# Antibody substitutions against a GIY-YIG domain protein

The target is a bacterial protein containing a GIY-YIG domain, and the binder is an antibody Fv with a heavy and a light chain.

Target sequence: MAAEAAPVAAKGARRPREKRHHHHVYVVELADQVWNEPRFRKANPDYRLGMPFVYVGMTGLDPDLRFDKHKAGIQANRFVFDYGLRLLPRLYEVYNPMPYEAAREMEVELAIGLREAGYGVWQA

Starting binder: VH: QVQLQQSGPRLVRPSQTLSLTCAISGDSVSSSESAWSWIRQSPSRGLEWLGRTYYNSQWYNDYAVSVKSRITVNPDTSRNQFTLQLNSVTPEDTALYYCARAGDPLFAYFGAFDYWGQGTLVTVSS VL: QSALTQPASVSGSPGQSITISCTGTSSGVKRIFFVSWYQQHPDKAPKVLLYELKPASSGVSSRFSGSKSGNTASLTISGLQAEDQADYHCSSPTKKQPFVFGGGTKLTVL

This is the structural model for those sequences.
Amino acid sequence: MAAEAAPVAAKGARRPREKRHHHHVYVVELADQVWNEPRFRKANPDYRLGMPFVYVGMTGLDPDLRFDKHKAGIQANRFVFDYGLRLLPRLYEVYNPMPYEAAREMEVELAIGLREAGYGVWQA
Amino acid sequence: QVQLQQSGPRLVRPSQTLSLTCAISGDSVSSSESAWSWIRQSPSRGLEWLGRTYYNSQWYNDYAVSVKSRITVNPDTSRNQFTLQLNSVTPEDTALYYCARAGDPLFAYFGAFDYWGQGTLVTVSS
Amino acid sequence: QSALTQPASVSGSPGQSITISCTGTSSGVKRIFFVSWYQQHPDKAPKVLLYELKPASSGVSSRFSGSKSGNTASLTISGLQAEDQADYHCSSPTKKQPFVFGGGTKLTVL
């Protein structure tokens, strides 16, 4: 299921009752060295050898901008700051954009799905 | 542009090893952008993924739970091919065998099978 | 028992829309993600149609579309044509292995 961008509300008008589609889920590839972190291993008991390591997050920003902020250490997740390599858009682009509550739910569901697929995952 | 050409025997006796080869053109078996799988099909079981090999800084293999104890999938970089060996076959291993590629960098680990070999019907009987 | 459940058969008339479901079982695929769909005509290898709700290539007709709700992924074929008569398979990863296939669905056109 992919959500389209919400229509732009008129400036100064109250937002219509339709849902706002301002939020994004995203997935960052993490360097293999993240596996040296005990907390990362503990979070991934079902990791399948050879699969990528990833971070799953949600943001009200464009994912590219959010990733840049992580790498600059601005409100950053430690694993993304230390090990983040690149965004993996093909794992998430089909779902964006969406309302805040949907993005929160999708962040959780996508992390579960990736772990089920054998990825090593850190969830925001 | 990618083509997969299969070869190997079509009749195998029970308890022997089934061996098939998949020759690759238009891509490299050692490409980090691709993973190389064997899949079989029978009327009773439908499509069954059996195993794969792929290169990501080193070679990796994954095998289906149902055949893990009997299967080996190996790359051959010098001939740009990969092979299936399935040991101790029984008549239940009779099936149409395919090799297949999962391309695209994000899908090299478990992605969609975008190119398939022509299929090899292997019969296991005495 | 397959980790992914598909109906054994579906039928429709030319011009109609039909939907083929692919549902993860509690013992196999608890969360259906990264699903791919394949079309297989008789005596031919499967051909990939969709990956994760999107066409796998630009050569896939826009009549094929994907959706997901709960633990069920669906393939919808709109404007059904005689050439759509084929077997359709879904595939998804599991915790135990990177790929499992559903049991397949035979689509009969009229």

The site on the target spans a loop from D46 to P52, a mostly helical stretch from L88 to Y95, and a helix running through M106 to A117, with Y119 just beyond. Numbering is sequential along each chain and follows no antibody scheme.

All structures and outcomes here are predicted by computation, not measured. Each trial is compared with the baseline, the best design up to that point.

Trial 1. Following Y to L at heavy position 54 and P to Y at heavy position 105, predicted binding is enhanced. Heavy Y54 only grazes target L49, G50 and M51, and heavy P105 only grazes target R90. Neither replacement makes a steady contact, so the contacts do not explain the gain. Both substitutions enter the baseline.

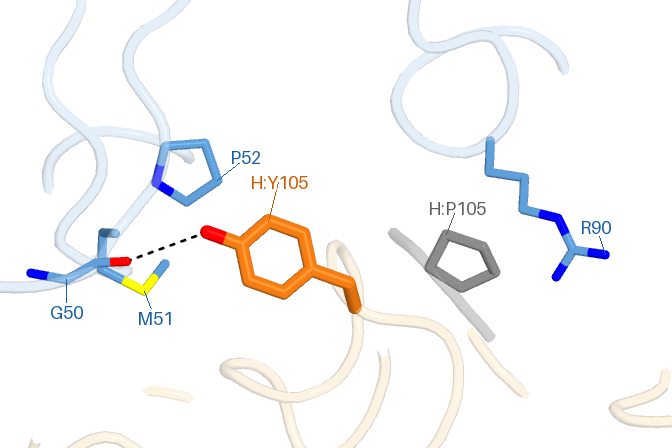
P to Y at heavy position 105, with the old side chain in gray, the new one in orange, and target G50, M51, P52 and R90 in blue. The close-ups each come from a single predicted structure, whose polar contacts are dashed; the text goes by what most predictions agree on, which may be fewer bonds.

Trial 2. Under evaluation is F to L at heavy position 107, and the result is predicted to bind about as tightly as the baseline. The phenylalanine rests against target R90, while leucine brushes target E29, L88, L91 and Y119. The ring's contact seems dispensable, but the baseline keeps F107.

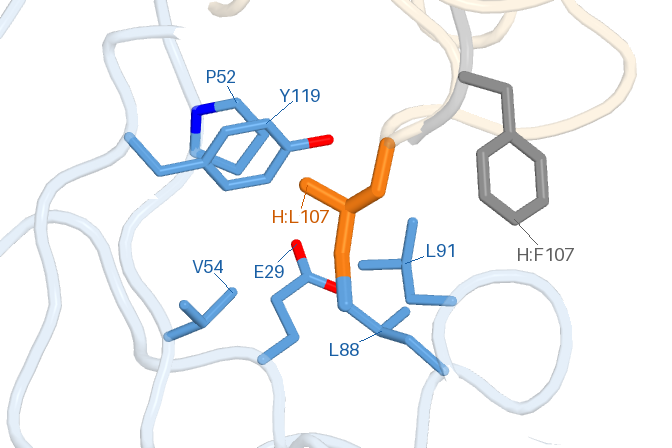
F to L at heavy position 107, with the old binder overlaid on the new pose near target E29, L88, L91 and Y119.

Trial 3. Modeled here is F to L at heavy position 110, and it appears to enhance binding. Phenylalanine touches target M51, A117 and Y119, whereas leucine keeps only Y119. Elsewhere, light R31 settles against target E116 and light K95 against target D46, while heavy D62 leaves target R48. A smaller hydrophobic side chain may let the light chain seat better. The substitution is kept.

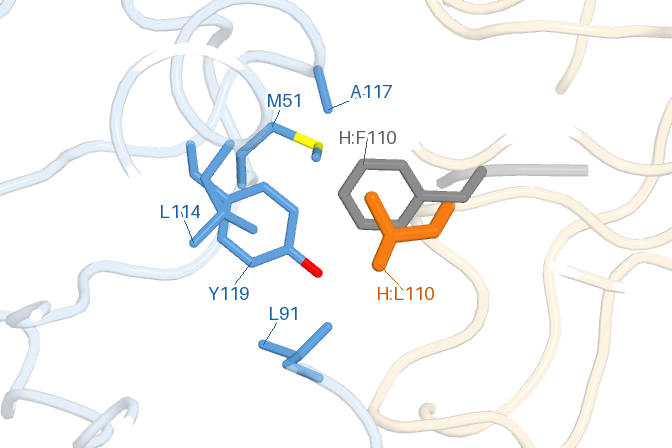
F to L at heavy position 110, with target M51, A117 and Y119.

Trial 4. F to N at light position 33 weakens predicted binding. The ring lies across target Y95, M106, E109, L110 and G113, but asparagine reaches only G113. The two light chain contacts gained in trial 3 also go, although light R31 gains packing with target E109 and heavy D62 returns to target R48. A small polar amide probably cannot cover this largely nonpolar patch, and F33 stays.

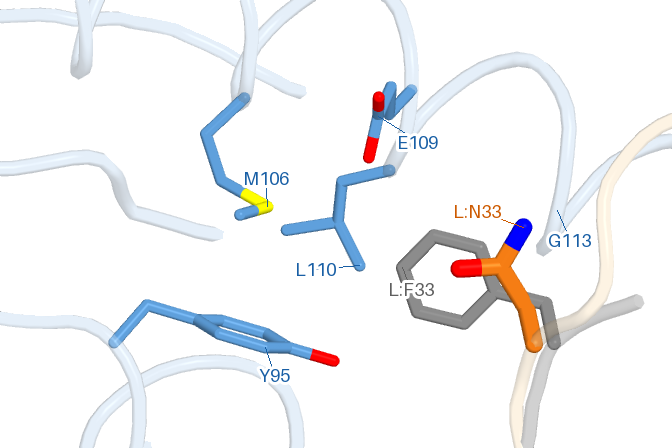
F to N at light position 33, with target Y95, M106, E109, L110 and G113.

Trial 5. For N to E at heavy position 56 with K to R at light position 95, the computed outcome is a large loss. Heavy N56 hydrogen bonds to the backbone of target G50, and glutamate finds no lasting partner. Light R95 keeps the lysine's salt bridge to target D46 and backbone hydrogen bond to R48, loses its packing against D46, and adds a salt bridge and a backbone hydrogen bond with target E116. The new bonds evidently do not compensate, though either substitution could be responsible. Neither is kept.

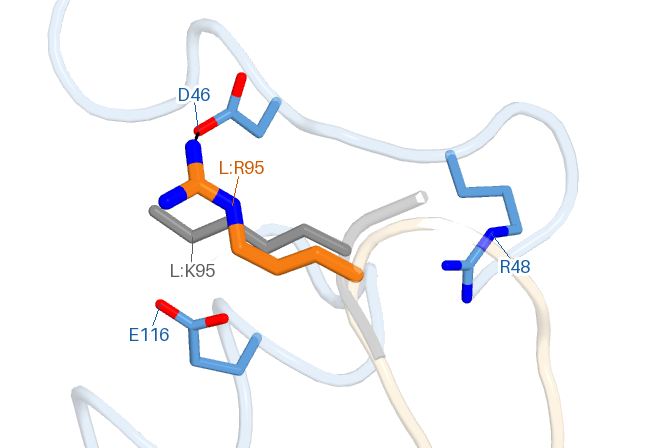
K to R at light position 95, with target D46, R48 and E116.

Trial 6. With Y to K at heavy position 60 and Y to F at heavy position 109, modeled binding drops sharply. Heavy Y60 lies against target L49 and G50, and lysine retains only G50. Without its hydroxyl, heavy residue 109 still meets target M51 and P52 but loses Y119. A close approach of like charges, heavy R52 and target R48, also disappears. Reduced packing at either position could explain the drop, and both tyrosines stay.

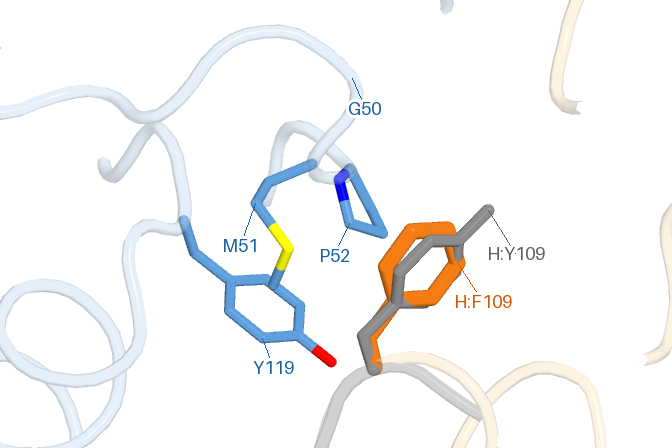
Y to F at heavy position 109, with target G50, M51, P52 and Y119.

Trial 7. Following F to L at heavy position 107, now alongside heavy L110, predicted binding is essentially unaltered. In this baseline the ring contacts target E29, P52 and L88, while leucine holds no steady contact. Heavy R52 again moves away from target R48, which might offset the lost packing, or the ring may simply contribute little. The baseline is unchanged.

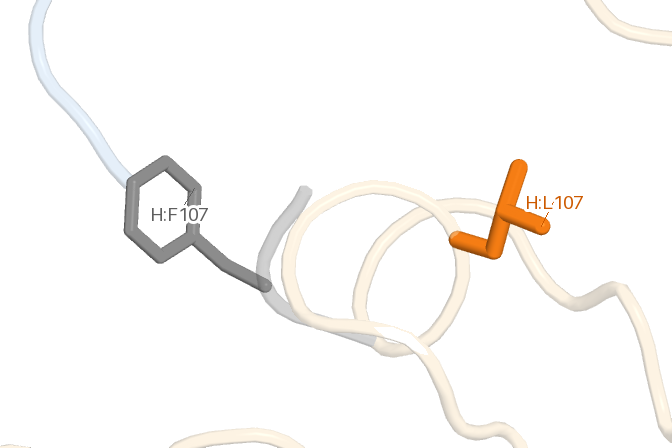
F to L at heavy position 107, with the old binder overlaid on the new pose.

Trial 8. The pair evaluated is R to W at light position 31 and F to N at light position 34, and the result is predicted to be a far looser binder. Tryptophan lies along target E109, I112 and G113 and makes a backbone hydrogen bond to E116, but cannot replace arginine's salt bridge to E109. Light F34 sits against target L91, L110 and L114, whereas asparagine only skims L91. Light F33 also trades target Y95 and E109 for L114, and light K54 loses its salt bridge to target E93. Lost charge pairing and lost hydrophobic cover may both matter. The pair is dropped.

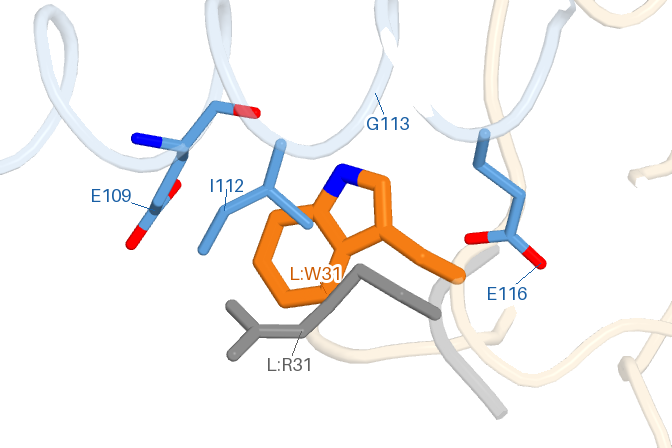
R to W at light position 31, with target E109, I112, G113 and E116.

Trial 9. This model combines L to F at heavy position 54 with F to L at heavy position 107, and predicted binding improves. Where heavy L54 has no stable contact, phenylalanine presses against target G50 and M51. Heavy residue 107 exchanges target E29, P52 and L88 for R90. Because L107 alone is neutral on the same baseline in trial 7, the gain points to F54, at least in this pairing. Its flat ring plausibly suits the exposed backbone around a glycine. Both substitutions carry forward.

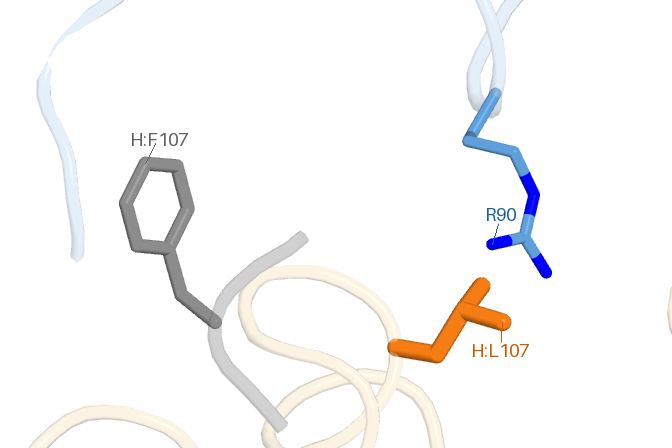
F to L at heavy position 107, with the old binder overlaid on the new pose near target R90.

Trial 10. D to I at heavy position 104, together with P to G at light position 93, greatly weakens predicted binding. Heavy D104 forms a salt bridge with target R90 and light P93 rests on target A117, while neither replacement holds a contact. Packing also fades between heavy F54 and target M51, light R31 and target E116, and light K95 and target D46. Isoleucine removes a charge and glycine may loosen its loop, but their effects cannot be separated. Neither is kept.

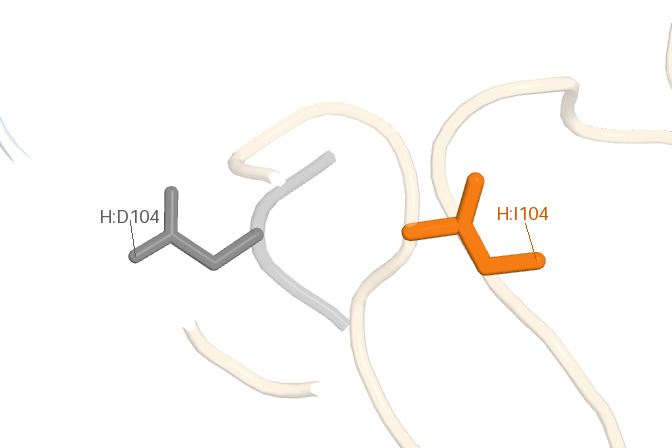
D to I at heavy position 104, with the old binder overlaid on the new pose.

Trial 11. For R to T at heavy position 52 with Y to P at heavy position 105, the predicted outcome is a large loss. Threonine removes the positive charge near target R48, which might be expected to help. However, heavy Y105 by now hydrogen bonds to target E29, and proline merely brushes target M51, P52 and Y119. Heavy F54 loses target M51 and heavy Y109 loses target P52 and Y119, although light F34 gains target A117. A preference for Y105 would fit trial 1 too, but neither trial isolates it. The baseline stands.

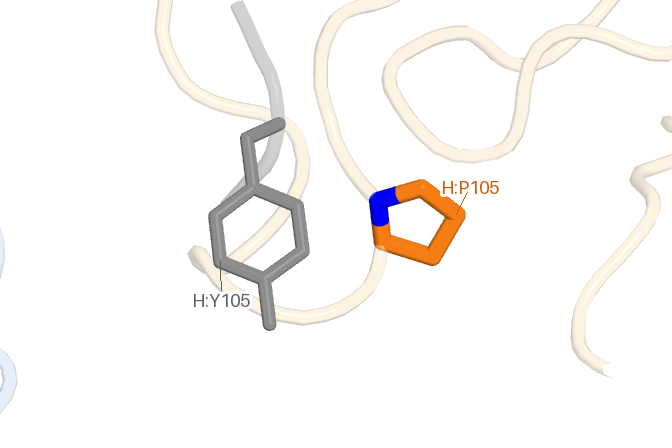
Y to P at heavy position 105, with the old binder overlaid on the new pose.

Trial 12. With F to S at light position 34, modeled binding drops. The ring covers target L110 and L114, and serine makes no steady contact. Heavy F54, heavy Y105 and light F33 also lose their hold on target M51, E29 and Y95, respectively. As with asparagine in trial 8, a small polar residue seems a poor match for these leucines. F34 stays.

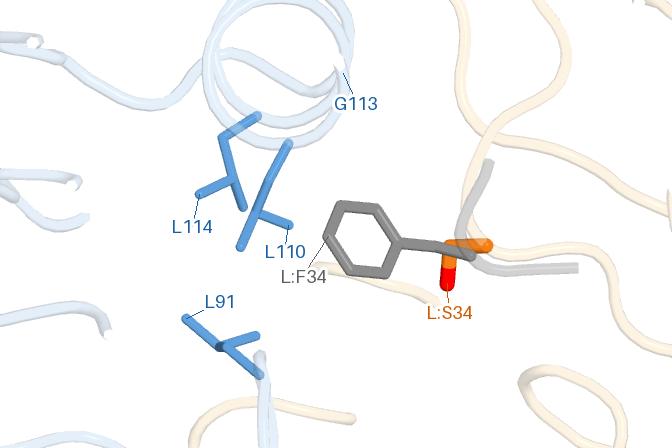
F to S at light position 34, with target L91, L110, G113 and L114.

Trial 13. Following N to Q at heavy position 56 and P to E at light position 98, predicted binding is reduced. Glutamine keeps the amide but is one carbon longer, and it loses the hydrogen bond to the backbone of target G50. Light E98 gives up proline's contact with target R48, which bonds instead with heavy N61 and D62. Trial 5 also lengthens heavy residue 56 and loses the same bond, so reach may matter, though each trial includes a second substitution. Neither change is kept.

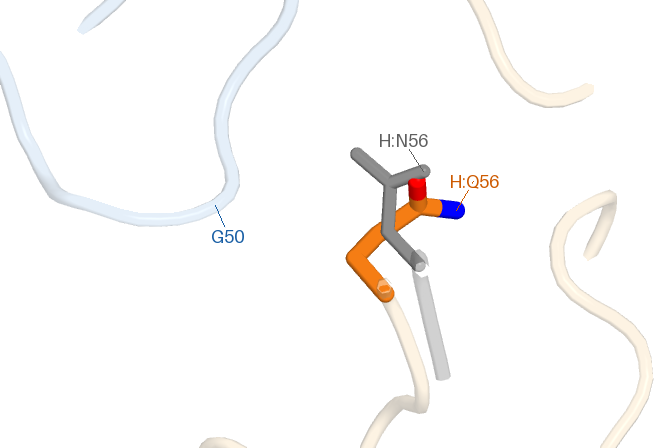
N to Q at heavy position 56, with target G50.

Trial 14. The substitution evaluated is L to P at heavy position 106, and the result is predicted to bind more tightly than the baseline. Proline keeps leucine's contact with target L88 and its backbone hydrogen bond to Y119, while exchanging target P52 for R90 and L91. Heavy Y105 takes over target P52, and light R31 loses target E116. Proline's ring may hold this heavy chain loop, CDR-H3, in a shape that fits the site. It joins the baseline.

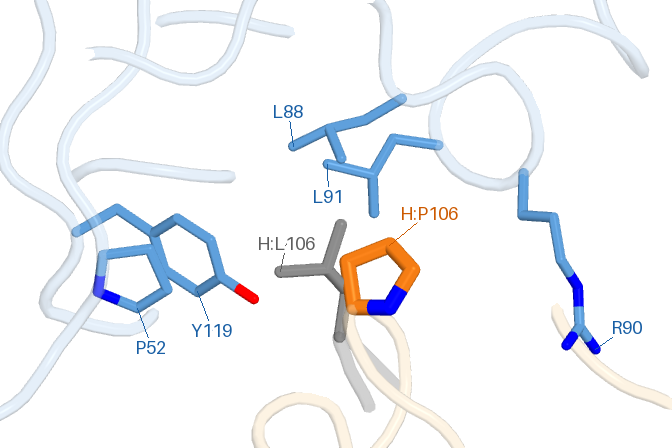
L to P at heavy position 106, with target P52, L88, R90, L91 and Y119.

The design from trial 14 is the best of the series and is predicted to bind far better than the start, with a confidently modeled interface. It differs from the start by heavy F54, Y105, P106, L107 and L110, and its light chain is unchanged.

Final binder: VH: QVQLQQSGPRLVRPSQTLSLTCAISGDSVSSSESAWSWIRQSPSRGLEWLGRTFYNSQWYNDYAVSVKSRITVNPDTSRNQFTLQLNSVTPEDTALYYCARAGDYPLAYLGAFDYWGQGTLVTVSS VL: QSALTQPASVSGSPGQSITISCTGTSSGVKRIFFVSWYQQHPDKAPKVLLYELKPASSGVSSRFSGSKSGNTASLTISGLQAEDQADYHCSSPTKKQPFVFGGGTKLTVL

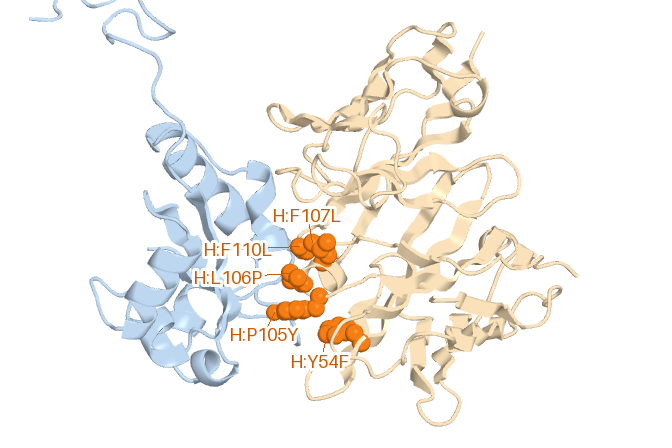
The whole final complex, with the target in pale blue, the binder in pale orange, and side chains that differ from the start as orange spheres.

On the light chain, the predictions favor phenylalanines at 33 and 34 to cover the target's nonpolar surface around Y95, L110 and L114. On the heavy chain, they favor phenylalanine at 54 against target G50 and M51, proline at 106 against target L88, R90 and L91, and leucine over phenylalanine at 110 beside target Y119. Heavy 107 accepts either leucine or phenylalanine.

With less certainty, since the evidence comes from paired substitutions, they favor light R31 and K95 opposite target E109 and D46, the short amide of heavy N56 at target G50, tyrosines at heavy 60, 105 and 109, and prolines at light 93 and 98. Heavy R52 and D104 are also safer retained, even though R52 sits near a like charge and the D104 salt bridge is absent from the final model. The clearest thing to avoid, according to the predictions, is a small polar side chain at light 33 or 34.